A minibinder against a Bacillota cupin

The starting design is a 94-residue minibinder that lays its third and fourth helices, and the loop between them, against a cupin from Bacillota. Structures and outcomes alike are computed, so every effect on binding described here comes from a model and not from an experiment.

Target: MSIEPEVTIARKKDGLRLTSSNDVFVVEPLFQTHGSMEFYRGYIQPLGQYFSEAHQHGVIEYVTVMAGRLTVEVDGNTYHLDEHDSIRFRADRSHKYVNPSETLTILHFVISYNNR

Starting design: MKSSEELVREIEEILARTGGKNFSPAQIERLYELFDQLMRMEPSPEEIEARLEQLKEIYKKYFGGPGGPRPMMFLNLLIFLLKKVNQNRARRRR

Predicted complex (target, then binder):
Amino acid sequence: MSIEPEVTIARKKDGLRLTSSNDVFVVEPLFQTHGSMEFYRGYIQPLGQYFSEAHQHGVIEYVTVMAGRLTVEVDGNTYHLDEHDSIRFRADRSHKYVNPSETLTILHFVISYNNR
Amino acid sequence: MKSSEELVREIEEILARTGGKNFSPAQIERLYELFDQLMRMEPSPEEIEARLEQLKEIYKKYFGGPGGPRPMMFLNLLIFLLKKVNQNRARRRR
Repeated sequence: MSIEPEVTIARKKDGLRLTSSNDVFVVEPLFQTHGSMEFYRGYIQPLGQYFSEAHQHGVIEYVTVMAGRLTVEVDGNTYHLDEHDSIRFRADRSHKYVNPSETLTILHFVISYNNR
Repeated sequence: MKSSEELVREIEEILARTGGKNFSPAQIERLYELFDQLMRMEPSPEEIEARLEQLKEIYKKYFGGPGGPRPMMFLNLLIFLLKKVNQNRARRRR
């Protein structure tokens, strides 16, 4: 029987870094609850962009800009976010992240499963 | 039975045949078996680090980034191995 700790810490120095094939988008998984949610820190290089295929049905994605700026393209619409802005969208469709500036963009994002 | 390198090679062979998606039930079962074998092994600290880096490159090649549909246990395997690397480094420094 597993033990669920009350407190866990994701230390930066001990983290996993996963890089997109074009090296533009880097993610660091912070926390995962199987079948429920995944929580990440992300980095997008200056003027970089990342295309994401649709997630499974019912997935919702929440993104907060921790530093820099972010443009999100989803369902043929474009949404521009400044630092500390947040967006929530249905991620069971393709979407794109764009860093429109010449500085690094830092994000926190959560992928939530089992919505509905 | 197999070396850690051979196990990771078989994982990549399955990913190459499937493109990292649309796995058959038999392929899913085989992936679970390979992951379990890797998690039960006690290779040297250097071997663990090499396999972690190898699996990170496989992830980059076949999954391309976060958040897409993929076997969740691949991410869990990466995290498991990273924890072992971090534990080994901490022991050597203390």

The binder's helix 3 rests on the target loop running from Leu16 to Asp23. The connecting loop sets binder Pro66 against the target's strands, and helix 4 passes target Glu38, Gln32 and Pro29 before ending near Asp14. Each candidate is a mutation of the incumbent, the best binder so far, and is compared with it.

The first candidate is N86F. Binder Asn86, late in helix 4, lies against target Asp14 and hydrogen-bonds to its backbone. The mutant scores below the incumbent, and the model cannot place it with confidence. Phenylalanine has no polar group to make that bond, which probably explains the loss.

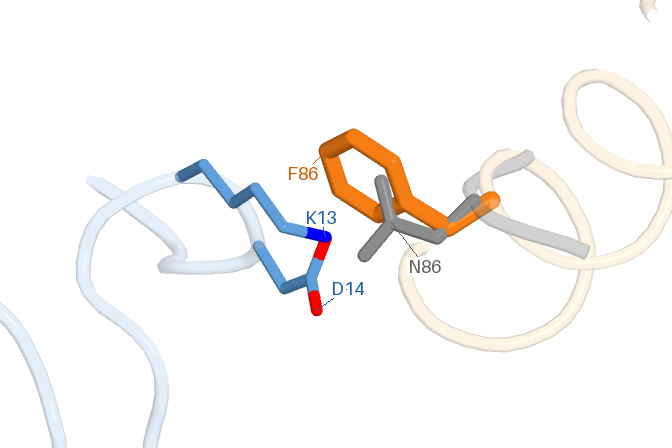
N86F beside target Lys13 and Asp14, with the old side chain gray, the new one orange and target residues blue. Throughout, dashed lines are the polar contacts of just the one model drawn; the discussion ignores those that don't recur across predictions.

L78F changes a helix 4 leucine that nestles against target Leu16 and Leu18. The calculation strongly disfavors it and yields no reliable pose. Both side chains are hydrophobic, so the trouble is presumably shape, with a rigid ring fitting poorly between the leucines.

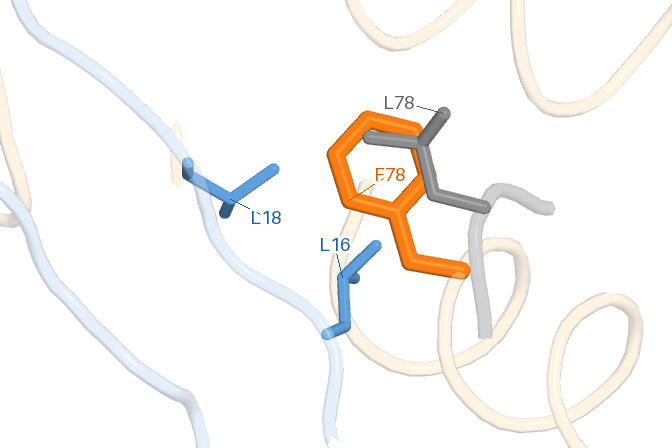
L78F with target Leu16 and Leu18.

In the connecting loop, P66R replaces a proline that sits on target Phe25, Val27, Tyr50 and Phe109, its backbone bonded to Tyr50. By the model, this binder is less likely to bind, and its placement is uncertain. A long, charged side chain seems a poor substitute for a compact ring on such a greasy patch.

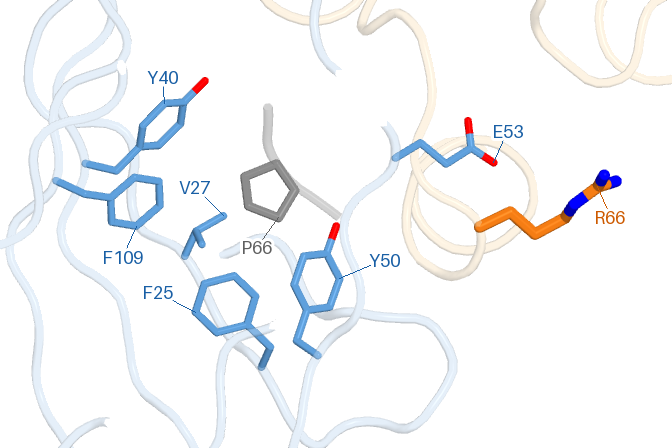
P66R laid onto the earlier design's pose, with target Phe25, Val27, Tyr40, Tyr50, Glu53 and Phe109.

Met72 in the binder's helix 4 leans on target His34 and Glu38. With M72H, the design scores about level with the incumbent and is not kept. The histidine only grazes target Glu38 and Tyr113, while nearby contacts shuffle, suggesting that the methionine's own packing is dispensable.

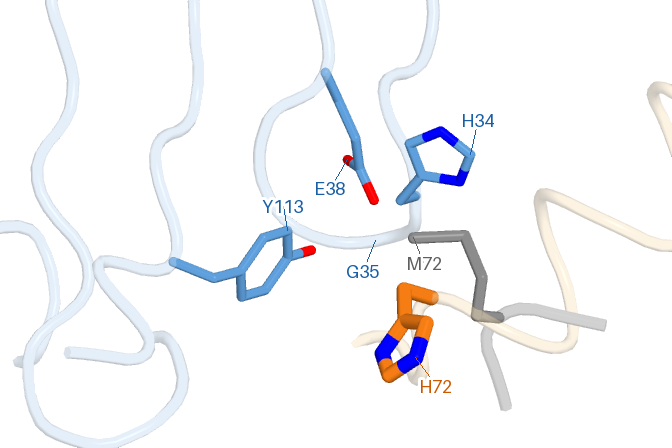
M72H with target His34, Gly35, Glu38 and Tyr113.

K2L alters a lysine at the binder's amino terminus that makes no lasting contact with the target. The calculation is essentially indifferent. Leucine also stays clear of the interface, and the starting design remains the incumbent.

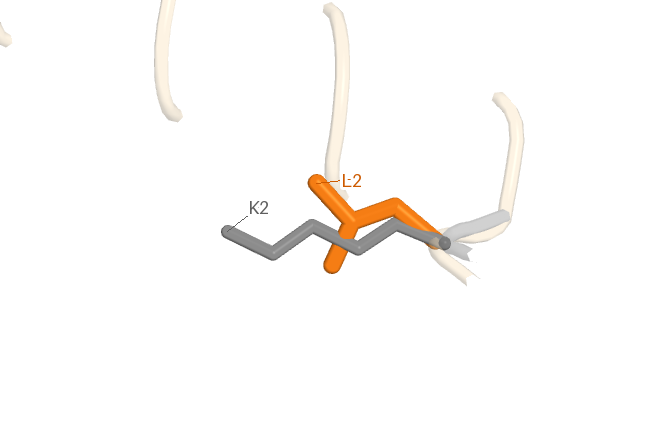
K2L, with no target residue near enough to draw.

L75A shortens a helix 4 leucine that rests on target Pro29 and Gln32. This candidate scores far below the incumbent, and no dependable pose emerges. A methyl group probably cannot span the gap the leucine filled, leaving the helix poorly supported.

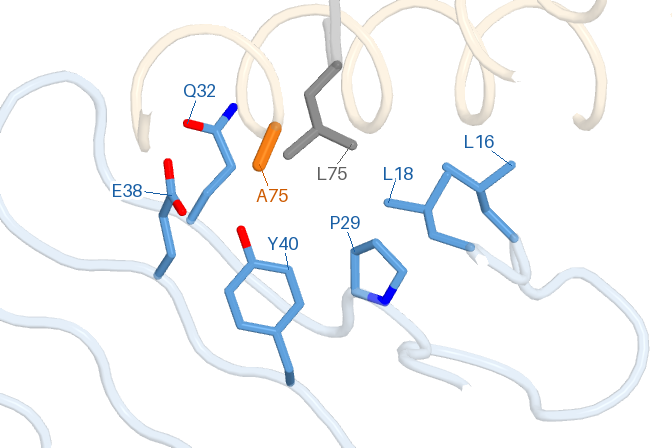
L75A with target Leu16, Leu18, Pro29, Gln32, Glu38 and Tyr40.

At the start of helix 4, P69E replaces a proline that just brushes target Ala54. The calculation favors the mutation, and it becomes the incumbent. The backbone of Glu69 now hydrogen-bonds to target Gln56, binder Gly68 bonds to target Tyr113, and binder Ile79 meets target Gln32. Meanwhile binder Gly67 lets go of target His55, and binder Arg70 of target Glu38 and Tyr40. Since the new bonds use the backbone, releasing proline's constraint may be part of the benefit.

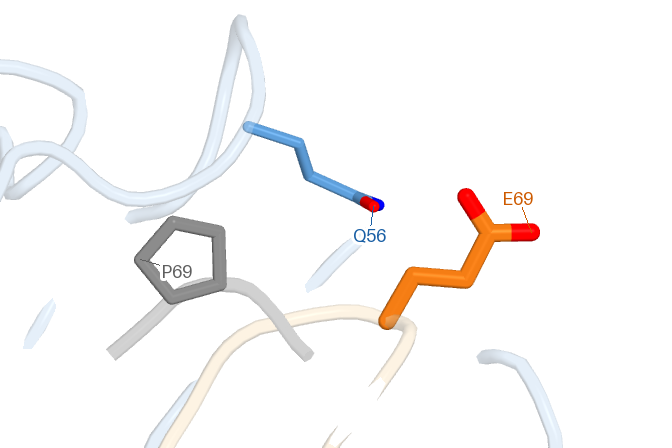
P69E near target Gln56, with the old binder laid onto the new pose.

L82N puts an amide in place of a helix 4 leucine that covers target Gly15 and Leu16. The result is more likely to bind, by the model, and is carried forward with P69E. Asn82 still touches target Leu16 and adds a hydrogen bond to the backbone of Asp14. Binder Arg70 also regains target Glu38 and Tyr40, though some packing is lost elsewhere. The target's loop offers polar backbone groups here, which an amide can plausibly use better than a hydrocarbon.

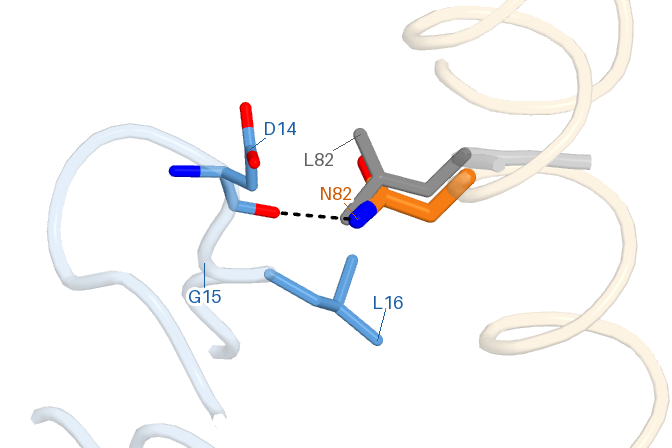
L82N with target Asp14, Gly15 and Leu16.

In helix 3, Y59W enlarges an aromatic residue lying on target Leu18. It scores above the incumbent and joins the two retained mutations. Trp59 sits on the same leucine, and the broader indole may cover it more fully. Binder Lys60 picks up target Thr19, while binder Arg70 loses its salt bridge and the backbone bonds around the connecting loop rearrange, so the gain need not be purely local.

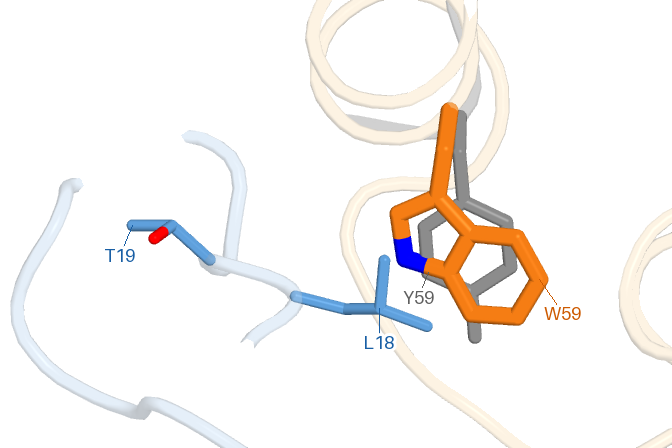
Y59W with target Leu18 and Thr19.

G67L adds a side chain to a loop glycine whose backbone hydrogen-bonds to target His55. The calculation disfavors it. Leu67 makes only glancing contact with target Tyr40, His55 and Ile111, and the backbone bonds from binder residues 67 through 69 disappear. The loop may need glycine's small size or conformational freedom to hold this course.

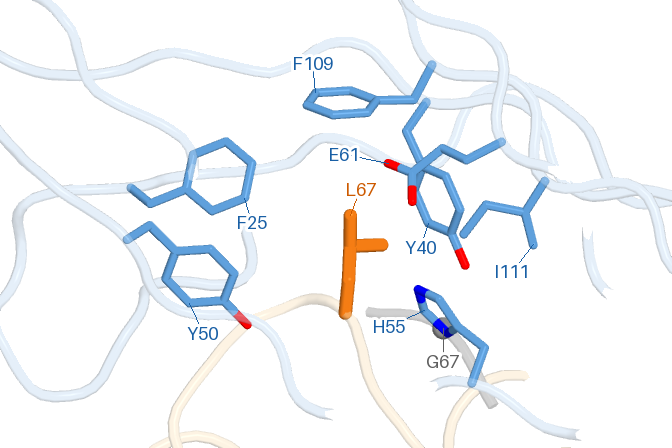
G67L with target Phe25, Tyr40, Tyr50, His55, Glu61, Phe109 and Ile111.

Binder Gly65, in the same loop, only skims target Tyr50. Mutating it, as G65E, makes the design less likely to bind, by the model. The glutamate does find partners, lying along target Phe25 and Tyr50 and hydrogen-bonding to Ser52, but binder Pro66 comes off Phe25. The new contacts apparently fail to pay for disturbing the proline.

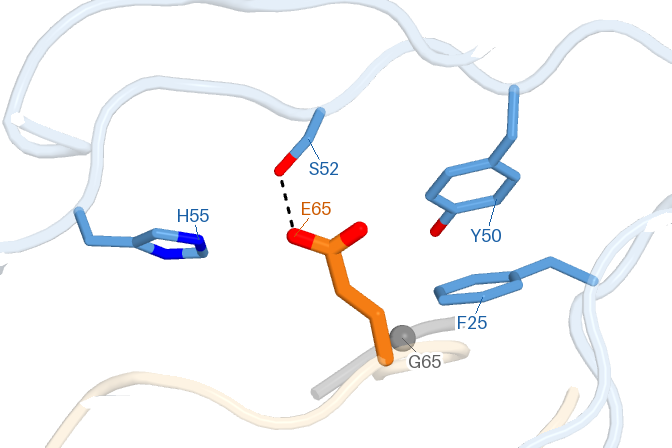
G65E with target Phe25, Tyr50, Ser52 and His55.

K2R returns to the binder's amino-terminal lysine, still out of touch with the target. It scores much the same as the incumbent and is set aside. Arginine finds no steady partner either, consistent with a position outside the interface.

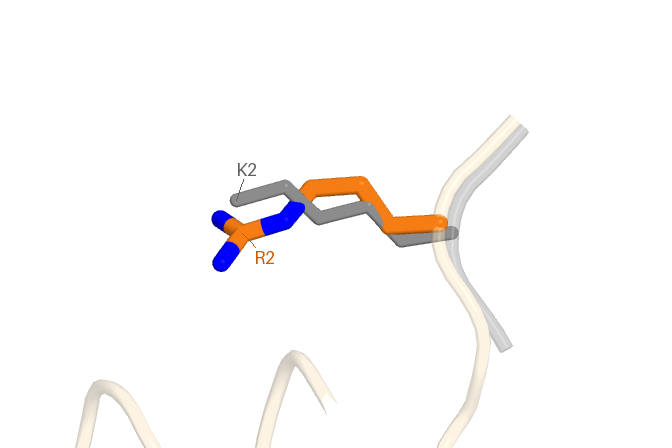
K2R, with no target residue within drawing range.

G65D tries a shorter acid at the binder glycine beside target Tyr50. The design scores below the incumbent. Asp65 hydrogen-bonds to both the side chain and backbone of target Ser21, but binder Pro66 loses target Val27, Tyr40 and Phe109. Both acids thus gain polar contacts while unseating the proline, which suggests that glycine helps the loop position it.

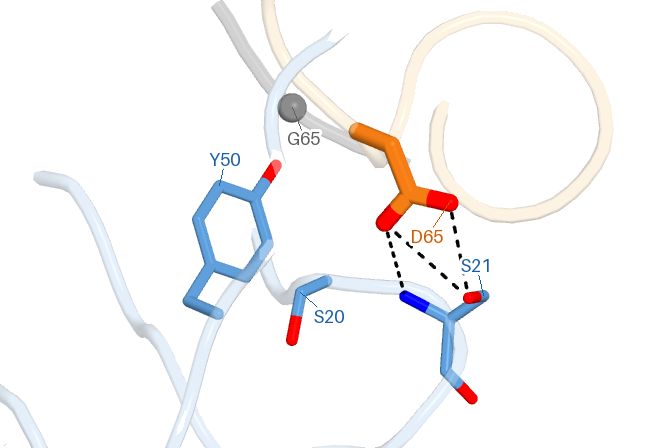
G65D with target Ser20, Ser21 and Tyr50.

R70L replaces an arginine early in helix 4 that, in the incumbent, only brushes target Glu53. By the model, the mutant is far less likely to bind. Leu70 has no persistent contact, binder Pro66 leaves target Phe25 and Val27, and binder Lys60 leaves target Thr19. The arginine's faint contact does not explain so large a drop, though its charge may matter near target Glu38 and Glu53.

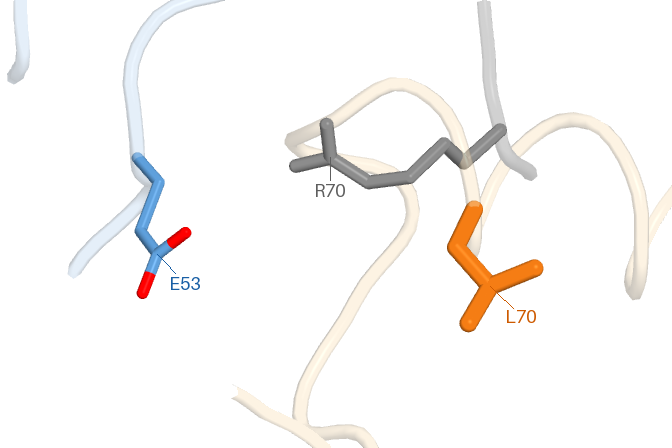
R70L with target Glu53.

G67V places a branched side chain on the binder glycine that bonds to target His55. This candidate is disfavored by the calculation. Valine merely grazes target Glu38, His55, Ile111 and Tyr113, the backbone bond is gone, and binder Asn76 loses its bond to target His34. As with leucine, added bulk seems to cost the loop its fit without supplying useful packing.

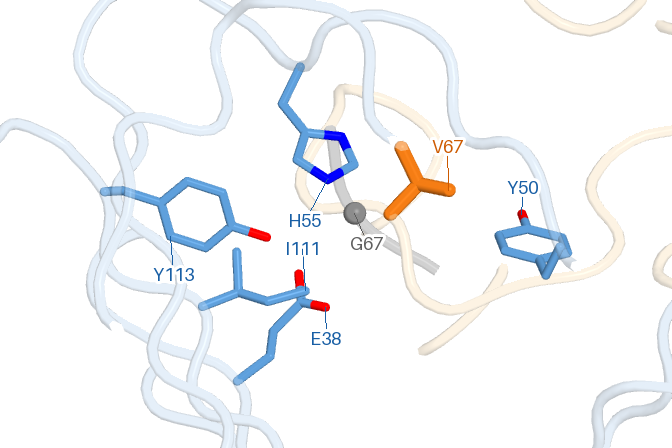
G67V with target Glu38, Tyr50, His55, Ile111 and Tyr113.

E69Y swaps the binder glutamate, whose backbone bonds to target Gln56, for an aromatic residue. It scores far below the incumbent. Tyr69 holds no steady contact, binder Pro66 loses target Tyr40 and Ile111, and the salt bridge from binder Lys21 to target Glu53 breaks. Removing proline is evidently not enough here, and the bulky ring may shift how the binder sits.

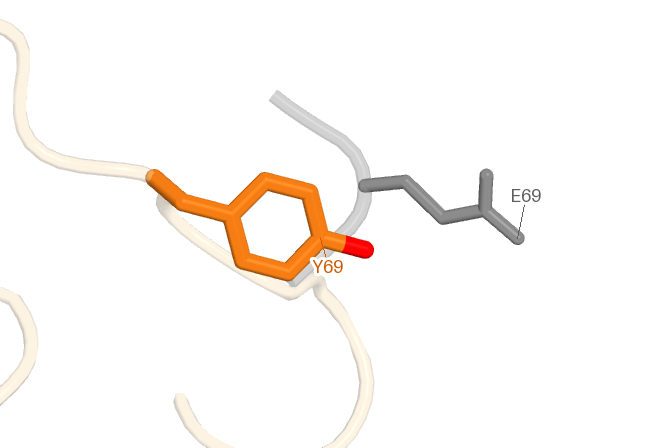
E69Y with the old binder laid onto the new pose and no target residue close enough to draw.

In helix 3, K56T trims a lysine that lies across target Leu16 and Leu18. The calculation shows no real preference, so the lysine stays. Threonine keeps Leu18 and gives up Leu16, implying that the longer reach adds little.

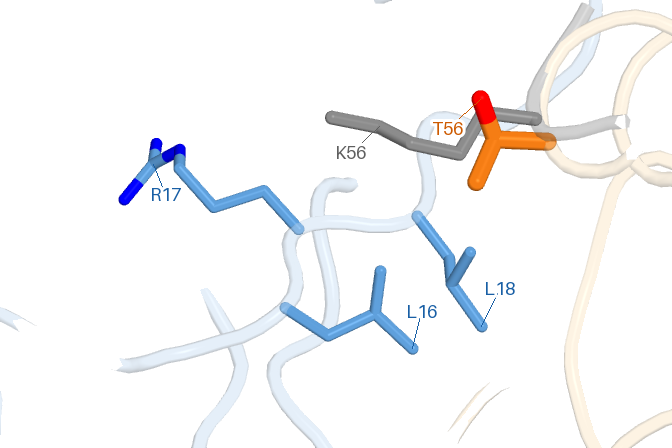
K56T with target Leu16, Arg17 and Leu18.

E69R reverses the charge of the binder residue whose backbone bonds to target Gln56. By the model, it is about as likely to bind as the incumbent, which is retained. Arg69 only skims target Ala54 and His55, but binder Gly65 and Gly68 bond to target Tyr50 and His55, respectively, and binder Arg70 recovers its salt bridge to target Glu38. Neither negative charge nor the Gln56 bond appears essential, and what glutamate and arginine share is a flexible, polar side chain.

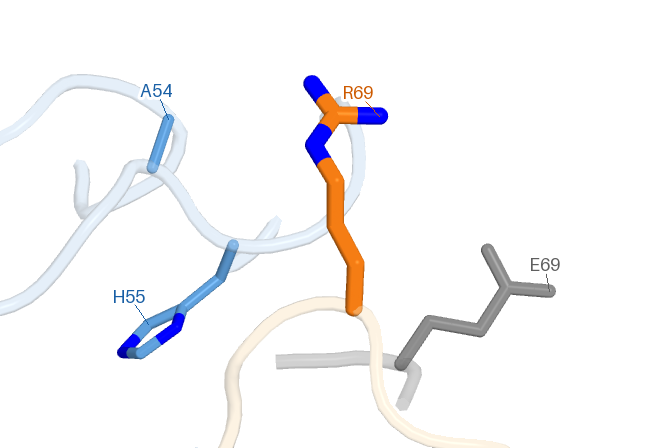
E69R near target Ala54 and His55, with the old binder laid onto the new pose.

The best design overall carries Y59W, P69E and L82N. It scores far above the starting design, and its interface is predicted with confidence.

Final design: MKSSEELVREIEEILARTGGKNFSPAQIERLYELFDQLMRMEPSPEEIEARLEQLKEIWKKYFGGPGGERPMMFLNLLIFLNKKVNQNRARRRR

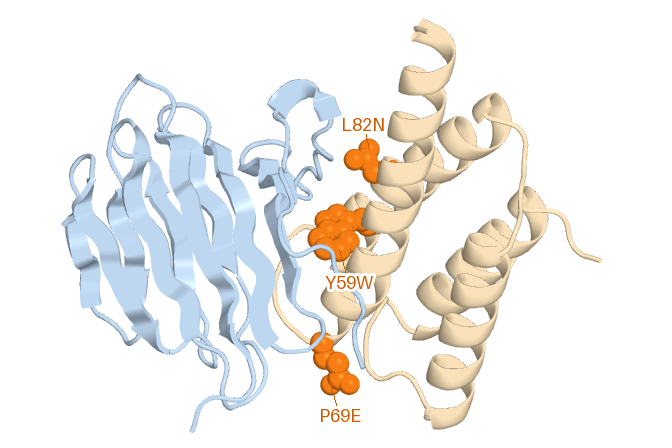
The whole final complex, with the target pale blue, the binder pale orange and the side chains that differ from the start as orange spheres.

For this target, the predictions favor well-fitted hydrophobic side chains at the core of the interface. On the binder, that means Pro66 on the target patch around Phe25, Val27 and Phe109, Leu75 against target Pro29 and Gln32, and Leu78 and the broad ring of Trp59 over target Leu18. At the edge, they favor amides at binder positions 82 and 86 to engage the backbone of target Asp14. The binder's loop does best with glycines at 65 and 67, followed by a flexible polar residue at 69 and arginine at 70, while positions 2, 56 and 72 tolerate the changes tried.

The predictions argue against arginine at binder position 66, shrinking 75, leucine at 70, and aromatic rings at 69, 78 or 86. They also discourage adding side chains to the glycines flanking the binder's Pro66, even when those side chains make new hydrogen bonds.